Student: The target is the nitrous oxide reductase accessory protein NosL from Neolewinella.

Target sequence: MKNQVLSGFMSLLLTIFLCTCDRAHPVSIAYGMDQCEFCRMAIVEVNYGAELITEKGRVMKYDAAECMVNHLAQEEIAVQKLYAVPYDQPATLRPVDSLFFVIDASVRSPMGANLAAFSSEGALPKDVIPLDWATVAQMLTK

Starting minibinder: DRERERRELRQALRTARPLAEVVRRYFEARQRGEVPEAVDPEEAALQRVMAGMSPEELRRFNEAYQDRYRRYRELLQ

Predicted starting complex, target first:
Amino acid sequence: MKNQVLSGFMSLLLTIFLCTCDRAHPVSIAYGMDQCEFCRMAIVEVNYGAELITEKGRVMKYDAAECMVNHLAQEEIAVQKLYAVPYDQPATLRPVDSLFFVIDASVRSPMGANLAAFSSEGALPKDVIPLDWATVAQMLTK
Amino acid sequence: DRERERRELRQALRTARPLAEVVRRYFEARQRGEVPEAVDPEEAALQRVMAGMSPEELRRFNEAYQDRYRRYRELLQ
Repeated sequence: MKNQVLSGFMSLLLTIFLCTCDRAHPVSIAYGMDQCEFCRMAIVEVNYGAELITEKGRVMKYDAAECMVNHLAQEEIAVQKLYAVPYDQPATLRPVDSLFFVIDASVRSPMGANLAAFSSEGALPKDVIPLDWATVAQMLTK
Repeated sequence: DRERERRELRQALRTARPLAEVVRRYFEARQRGEVPEAVDPEEAALQRVMAGMSPEELRRFNEAYQDRYRRYRELLQ
């Protein structure tokens, strides 16, 4: 009797933990309401933006990917996951590893680094060379 | 390094000025029950995001958008 109740209780608890685990999913940006963790301004640019989730589950939102890079360069943060908004899919967040980045004068990002993310190579501006996130992070912190 | 900061502010204003007007026009039109015609894909994409906002969210979004770039203009005076 007690083993059967305990087994059912453990199964229910495991199911609840699986259903409530959101650390693999980004938290949507509330434009005009959320503030950039680095520059402290309201996030308003819907074609740019970034999000960092720490290993402890803290969510940090940024108005541009360059703000996230600068924050990471300034502080030691235990990062679980990084996201950016694709320019061609505004107000959405995708893992940085799934994105194509461009640094080019034709991209006029909010903080002036001329950095944007794109969801695919087909979405890129003409005559630009895409970069991966690791390269972008290295270039911006030098 | 005040001059570099001013150059960066001017660049930020040039980047954002056309879109700030798109946001303002959309907010005003939606108060009248209208939907403005988008003139290019970037404007259309921004309007799609705004279309998903409640009236209160849109009002706050417009205020935050205009306030950000108004402060940049004031710093350049």

Tutor: Every structure and binding outcome here is a computed prediction, presumably a reasonable guess, but never a measurement.

Student: The first variant has A16L, R60V and F61K. Binder A16 grazes target E45, R60 lies against target M33, and F61 rests on target Y31, V44 and V46. Does this give the target a stronger partner than the starting design?

Tutor: No, a much weaker one is predicted, with no reliable binding pose. Putting charged lysine where phenylalanine covers a hydrophobic patch is a plausible cause, though the three substitutions cannot be separated.

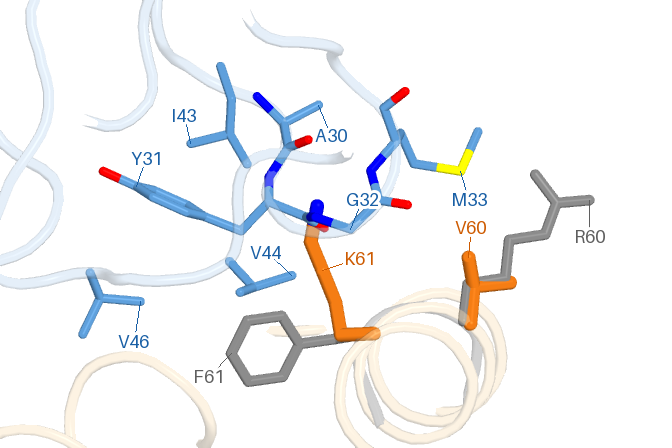
F61K and R60V overlaid on the earlier pose near target Y31, M33, V44 and V46, with old side chains gray, new ones orange and target residues blue. These views use one predicted model apiece and draw its polar contacts as dashes; only those that persist from model to model count as bonds in the text.

Student: Next are L19V, L46A and Y69F. Binder L19 brushes target E45, binder L46 meets target V46, and binder Y69 hydrogen-bonds to target E45. For binding, is this an upgrade or a downgrade?

Tutor: A large predicted downgrade, and the binder's placement becomes uncertain. Alanine offers less hydrophobic surface, and phenylalanine lacks the hydroxyl for that hydrogen bond. Either loss could matter.

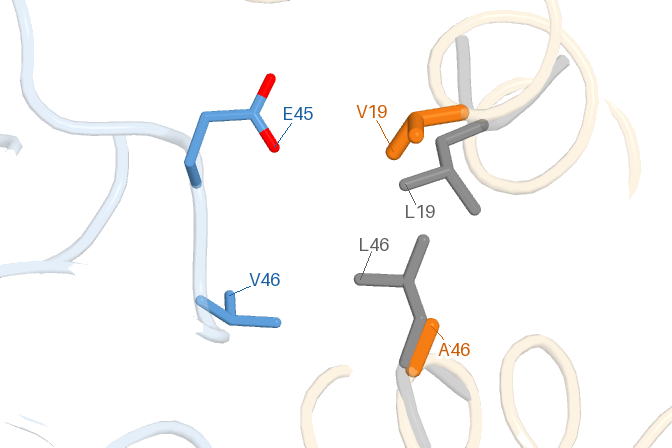
L46A and L19V overlaid on the earlier pose, beside target E45 and V46.

Student: Consider F61M with Y72W. Binder F61 covers target Y31, V44 and V46, while Y72 leans on target M41. Is the pair likely to harm binding?

Tutor: Yes, likely very harmful, with no convincing complex predicted. Both new residues are hydrophobic, so shape may be the issue: methionine lacks a flat ring, and tryptophan needs more room.

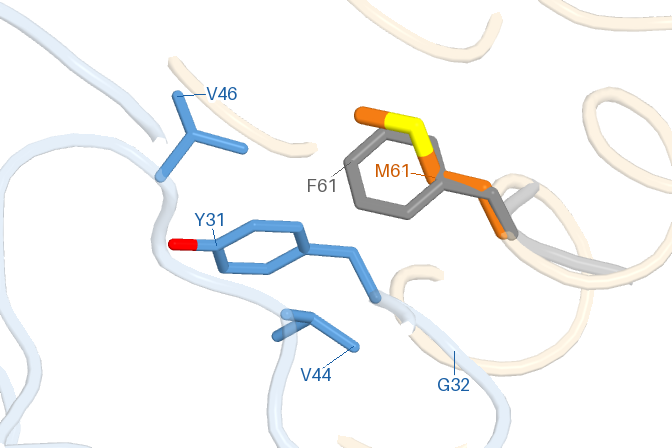
F61M overlaid on the earlier pose, near target Y31, V44 and V46.

Student: What about V49M, A64G and R68K? Binder V49 contacts target V46, P90 and A91, and A64 sits against target G32. R68 touches target M41 and D63, forming a salt bridge with the latter. Would I regret ordering this, binding-wise?

Tutor: Probably; predicted binding gets worse, and no pose is dependable. Lysine keeps the charge, so I suspect the longer methionine or the glycine, which tends to loosen helices.

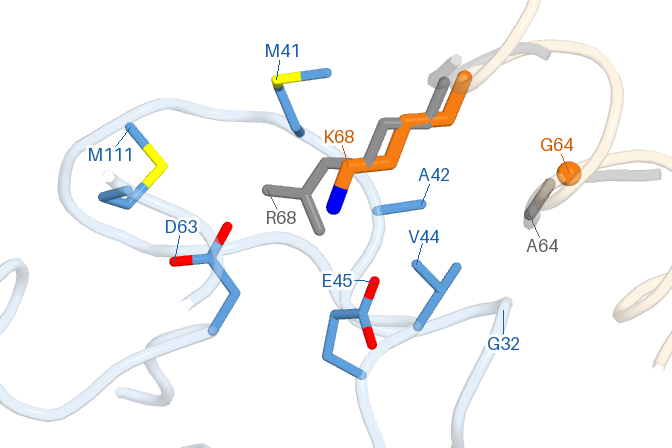
R68K and A64G overlaid on the earlier pose, near target G32, M41 and D63.

Student: Take E42M, V49D and Y65A. Binder E42 hydrogen-bonds to target Y87, and V49 meets target V46, P90 and A91. Y65 lies against target V44 and E45, hydrogen-bonding to that glutamate. Do these make a weaker binder?

Tutor: Yes, far weaker in the prediction, which finds no settled arrangement. Two hydrogen-bonding side chains disappear and a charge lands on a nonpolar patch, any of which might contribute.

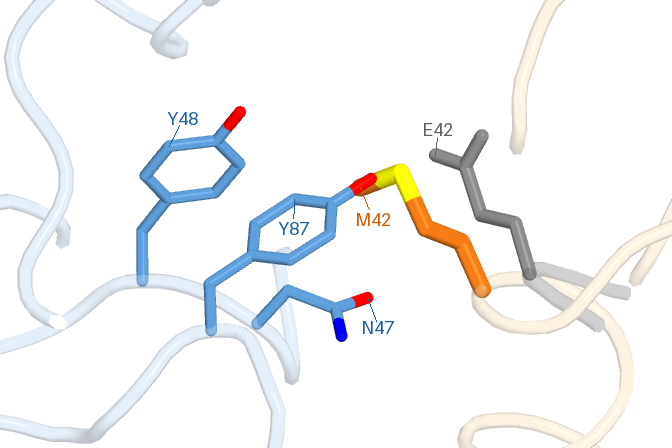
E42M overlaid on the earlier pose, near target N47, Y48 and Y87.

Student: Now A45N, V49L and Y72H. Binder A45 skims target P90, V49 touches target V46, P90 and A91, and Y72 contacts target M41. Could these weaken the interaction?

Tutor: Yes, they likely weaken it greatly, leaving no trustworthy pose. Histidine is smaller and more polar than tyrosine, so it may cover the target's methionine poorly. The other two could also alter the fit near target P90.

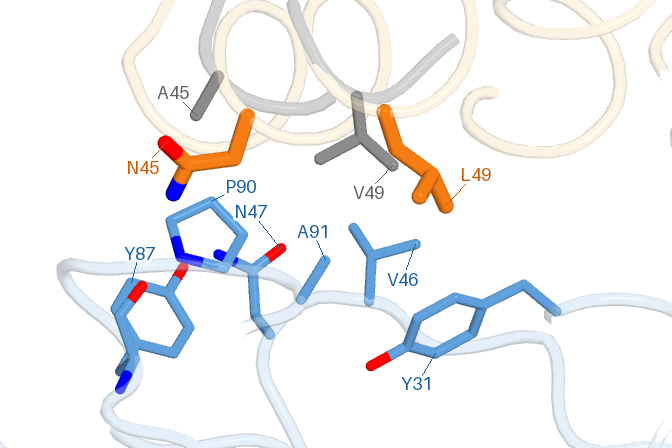
V49L and A45N overlaid on the earlier pose, near target V46, P90 and A91.

Student: The next variant pairs R68K with R71I. Binder R68 contacts target M41 and forms the salt bridge to target D63, while R71 only grazes M41. Does the target gain a stronger partner?

Tutor: Yes, a stronger one is predicted, and it becomes the working design. Binder K68 keeps the salt bridge and the M41 contact and adds target V44. I71 settles against target M41, though Y65 stops packing against target E45. Extra nonpolar contact with the charge preserved may explain the gain, but neither substitution can take sole credit.

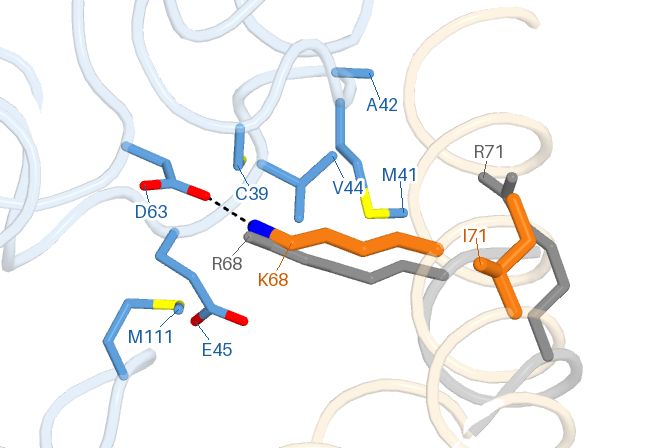
R68K and R71I, near target M41, V44 and D63.

Student: From there, consider A12S and K68P. Binder A12 brushes target P110, and K68 touches target M41 and V44 while pairing with D63. Upgrade or downgrade?

Tutor: A steep predicted downgrade, without a credible pose. Proline is the likelier culprit, since it removes the positive charge and tends to disrupt the middle of a helix.

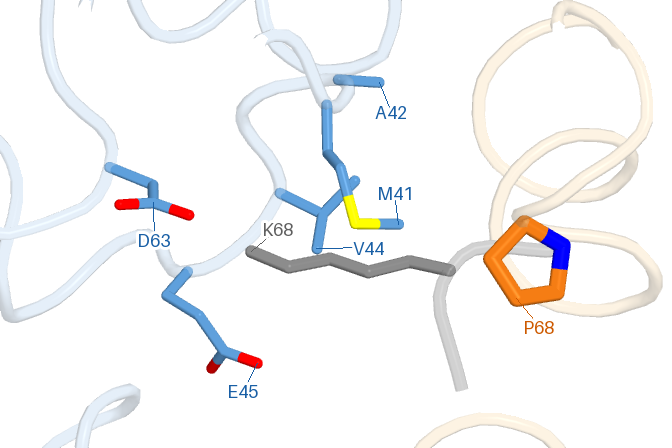
K68P overlaid on the earlier pose, near target M41, V44 and D63.

Student: How about E57Q with A64G? Binder E57 has no consistent target contact, and A64 rests on target G32. Is this likely to be harmful?

Tutor: No, likely neutral, so the working design stays. Binder Q57 hydrogen-bonds to the backbone of target Y31 and touches M33, and binder F61 picks up target G32. However, G64 only skims target A42 and V44, and Y72 loses target M41. The gains and losses may cancel.

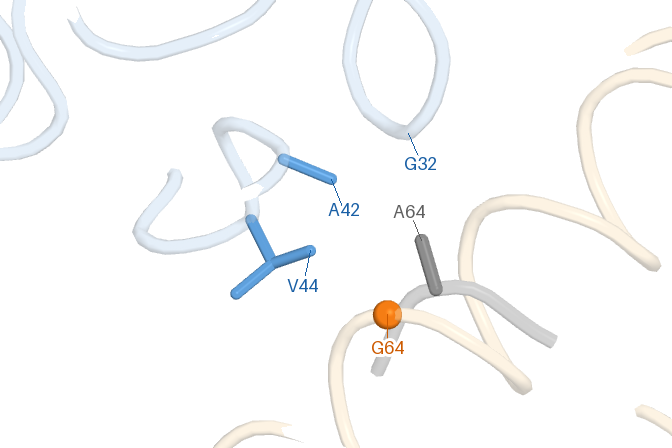
A64G, near target G32, A42 and V44.

Student: Next come A16Q, E57Q and I71R. Binder A16 and E57 make no lasting target contact, and I71 lies against target M41. Is this an order I'd regret?

Tutor: No, predicted binding improves, and all three are carried forward. Binder Q16 grazes target E45, Q57 has no stable contact, and the restored R71 contacts target M41, so isoleucine is not required there. K68 gains a hydrogen bond to the backbone of target A42, while Y65 loses its bond to target E45. These contacts don't clearly explain the gain.

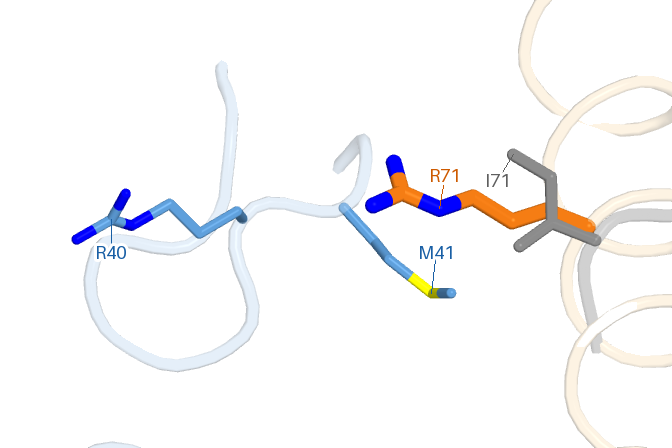
I71R, beside target R40 and M41.

Student: Suppose we combine Q31E and A64G. Binder Q31 has no regular contact with the target, and A64 meets target G32. Is the result a weaker binder?

Tutor: Yes, it is predicted to be much weaker, with no well-defined pose. Losing alanine's methyl group may loosen the fit or the helix. Yet glycine was tolerated alongside E57Q in the previous working design, so context or the added charge may matter.

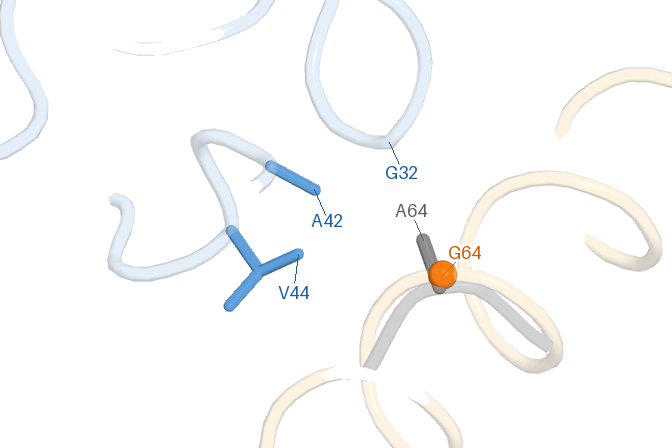
A64G overlaid on the earlier pose, near target G32, A42 and V44.

Student: Then E8L and V49F. Binder E8 lightly touches target M111 and G112, and V49 contacts target V46, P90 and A91. Could they weaken the interaction?

Tutor: Unlikely; it should stay similar, and neither is kept. Binder L8 still only brushes the same residues, while Q11 gains a hydrogen bond to the backbone of target G112. F49 keeps target V46 and A91 but trades P90 for Y31. A larger side chain can apparently fit here, with no evident benefit.

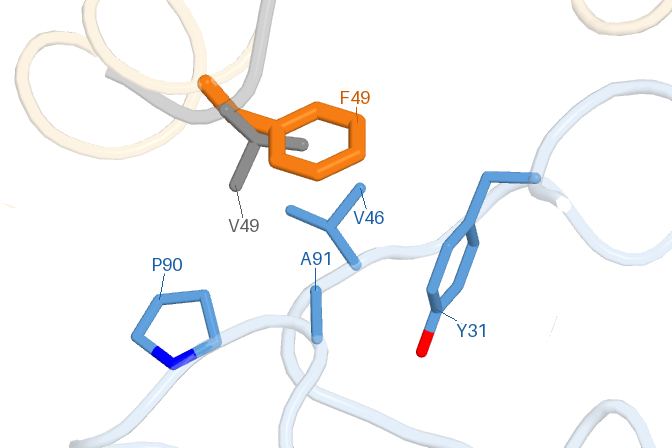
V49F, near target Y31, V46, P90 and A91.

Student: Now A45E, A64G and D67E. Binder A45 grazes target N47 and P90, A64 sits on target G32, and D67 makes no persistent contact. Does this offer the target a stronger partner?

Tutor: No, a far weaker one is predicted. The binder's new E45 presses against target P90, and V49 loses target A91. G64 only skims target G32, A42 and V44, and E67 finds no steady partner. A charge beside the nonpolar patch and a looser fit at position 64 could both contribute.

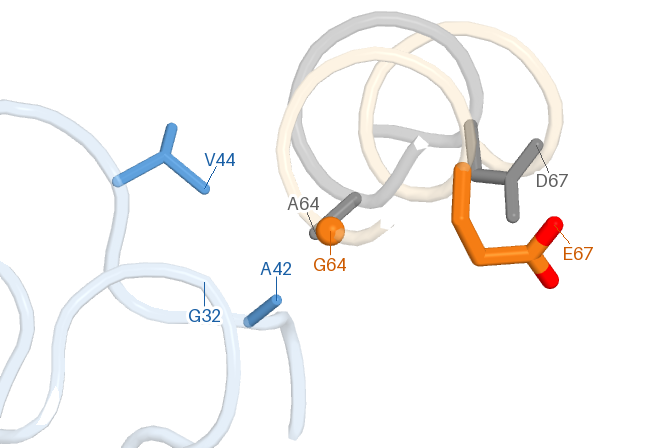
A64G and D67E, near target G32, A42 and V44.

Student: What of R4V and A64W? Binder R4 has no stable target contact, while A64 lies against target G32. Is that an upgrade or a downgrade for binding?

Tutor: A major predicted downgrade, with no pose to rely on. Alanine approaches the target's backbone closely here, so there is probably too little room for tryptophan, although R4V may play a part.

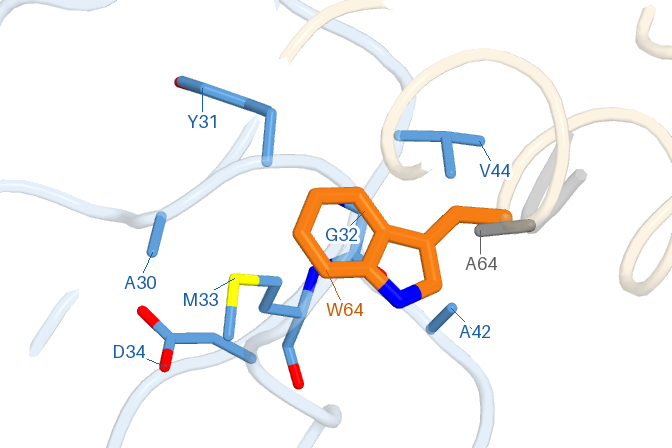
A64W overlaid on the earlier pose, near target Y31, G32, M33 and V44.

Student: Consider T15S with A64G. Binder T15 rests against target R108, and A64 against target G32. Are these likely to harm binding?

Tutor: Yes, likely severely, and the predicted placement is unreliable. Each substitution removes a methyl group from a contact. Glycine's recurrence in weaker variants makes it suspect, despite the one neutral result.

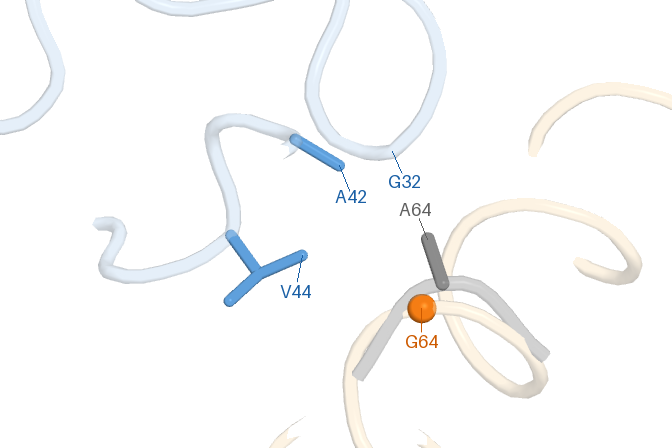
A64G overlaid on the earlier pose, beside target G32, A42 and V44.

Student: Next are E8I, T15S and R73E. Binder E8 brushes target M111 and G112, T15 contacts target R108, and R73 has no consistent partner. Would I regret ordering this one?

Tutor: No, it improves predicted binding and becomes the working design. Binder I8 packs against target M111 and G112, S15 keeps target R108, and E73 has no lasting contact. Binder E42 also regains its hydrogen bond to target Y87. Isoleucine plausibly suits the methionine better than glutamate does, and its branched shape may fit where leucine only grazed, though its effect isn't isolated. Serine's tolerance here points further toward glycine as the previous variant's problem.

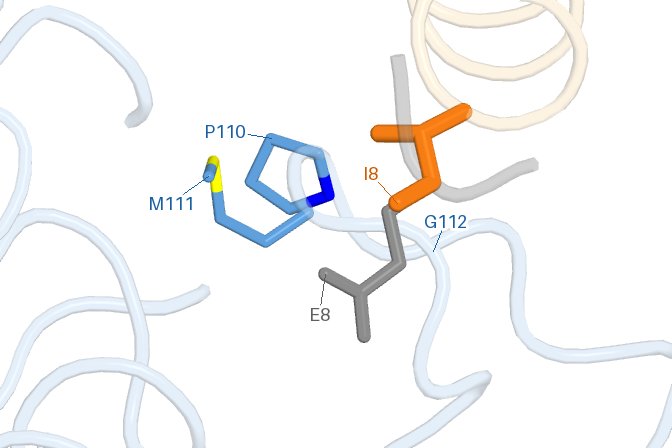
E8I, near target P110, M111 and G112.

Student: Take V49W and K68F. Binder V49 touches target V46, P90 and A91. K68 now contacts target M41, hydrogen-bonds to the backbone of target A42, and forms salt bridges with target E45 and D63. Does the pair make a weaker binder?

Tutor: Yes, predicted binding is far weaker, with no convincing pose. Phenylalanine can make none of lysine's polar interactions. Tryptophan may also be too bulky at position 49, even though phenylalanine fitted there.

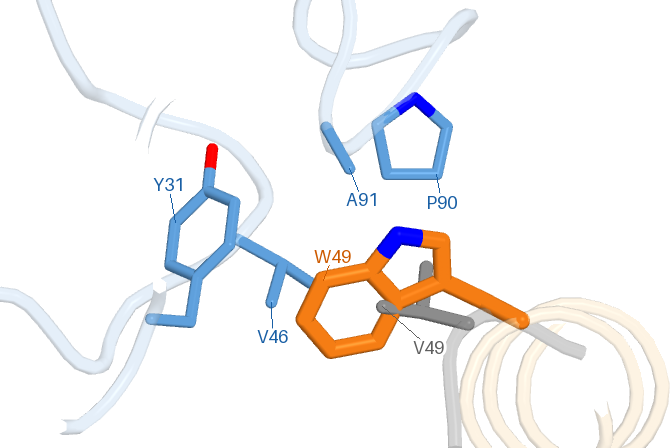
V49W overlaid on the earlier pose, near target Y31, V46, P90 and A91.

Student: Which design is best overall?

Tutor: The one carrying E8I, T15S, A16Q, E57Q, R68K and R73E. It is predicted to bind far better than the start, with a confidently modelled interface.

Final sequence: DRERERRILRQALRSQRPLAEVVRRYFEARQRGEVPEAVDPEEAALQRVMAGMSPEQLRRFNEAYQDKYRRYEELLQ

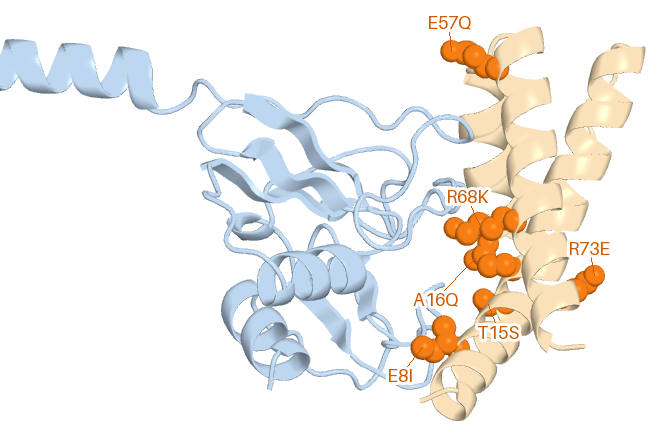
The final complex, with the target pale blue, the binder pale orange and side chains that differ from the start as orange spheres.

Student: What does this target want from a binder?

Tutor: The predictions favor nonpolar side chains laid across its loops, with a few well-placed polar ones. The binder's third helix supplies most of the interface: aromatic F61 on target Y31, V44 and V46, small A64 against target G32, Y65 on target V44, Y72 on target M41 and R60 on target M33. Positively charged K68 pairs with target E45 and D63, and the hydroxyl of Y69 bonds to target E45.

On the second helix, they favor hydrophobic L46 and V49 around target V46, P90 and A91, with E42 hydrogen-bonding to target Y87. On the first, they favor nonpolar I8 against target M111 and G112, and a small residue such as S15 beside target R108.

They argue against charges on the hydrophobic patches, losing the positive charge at binder position 68, and tryptophan or, usually, glycine at position 64. Since the substitutions always come in groups, each of these preferences remains an inference.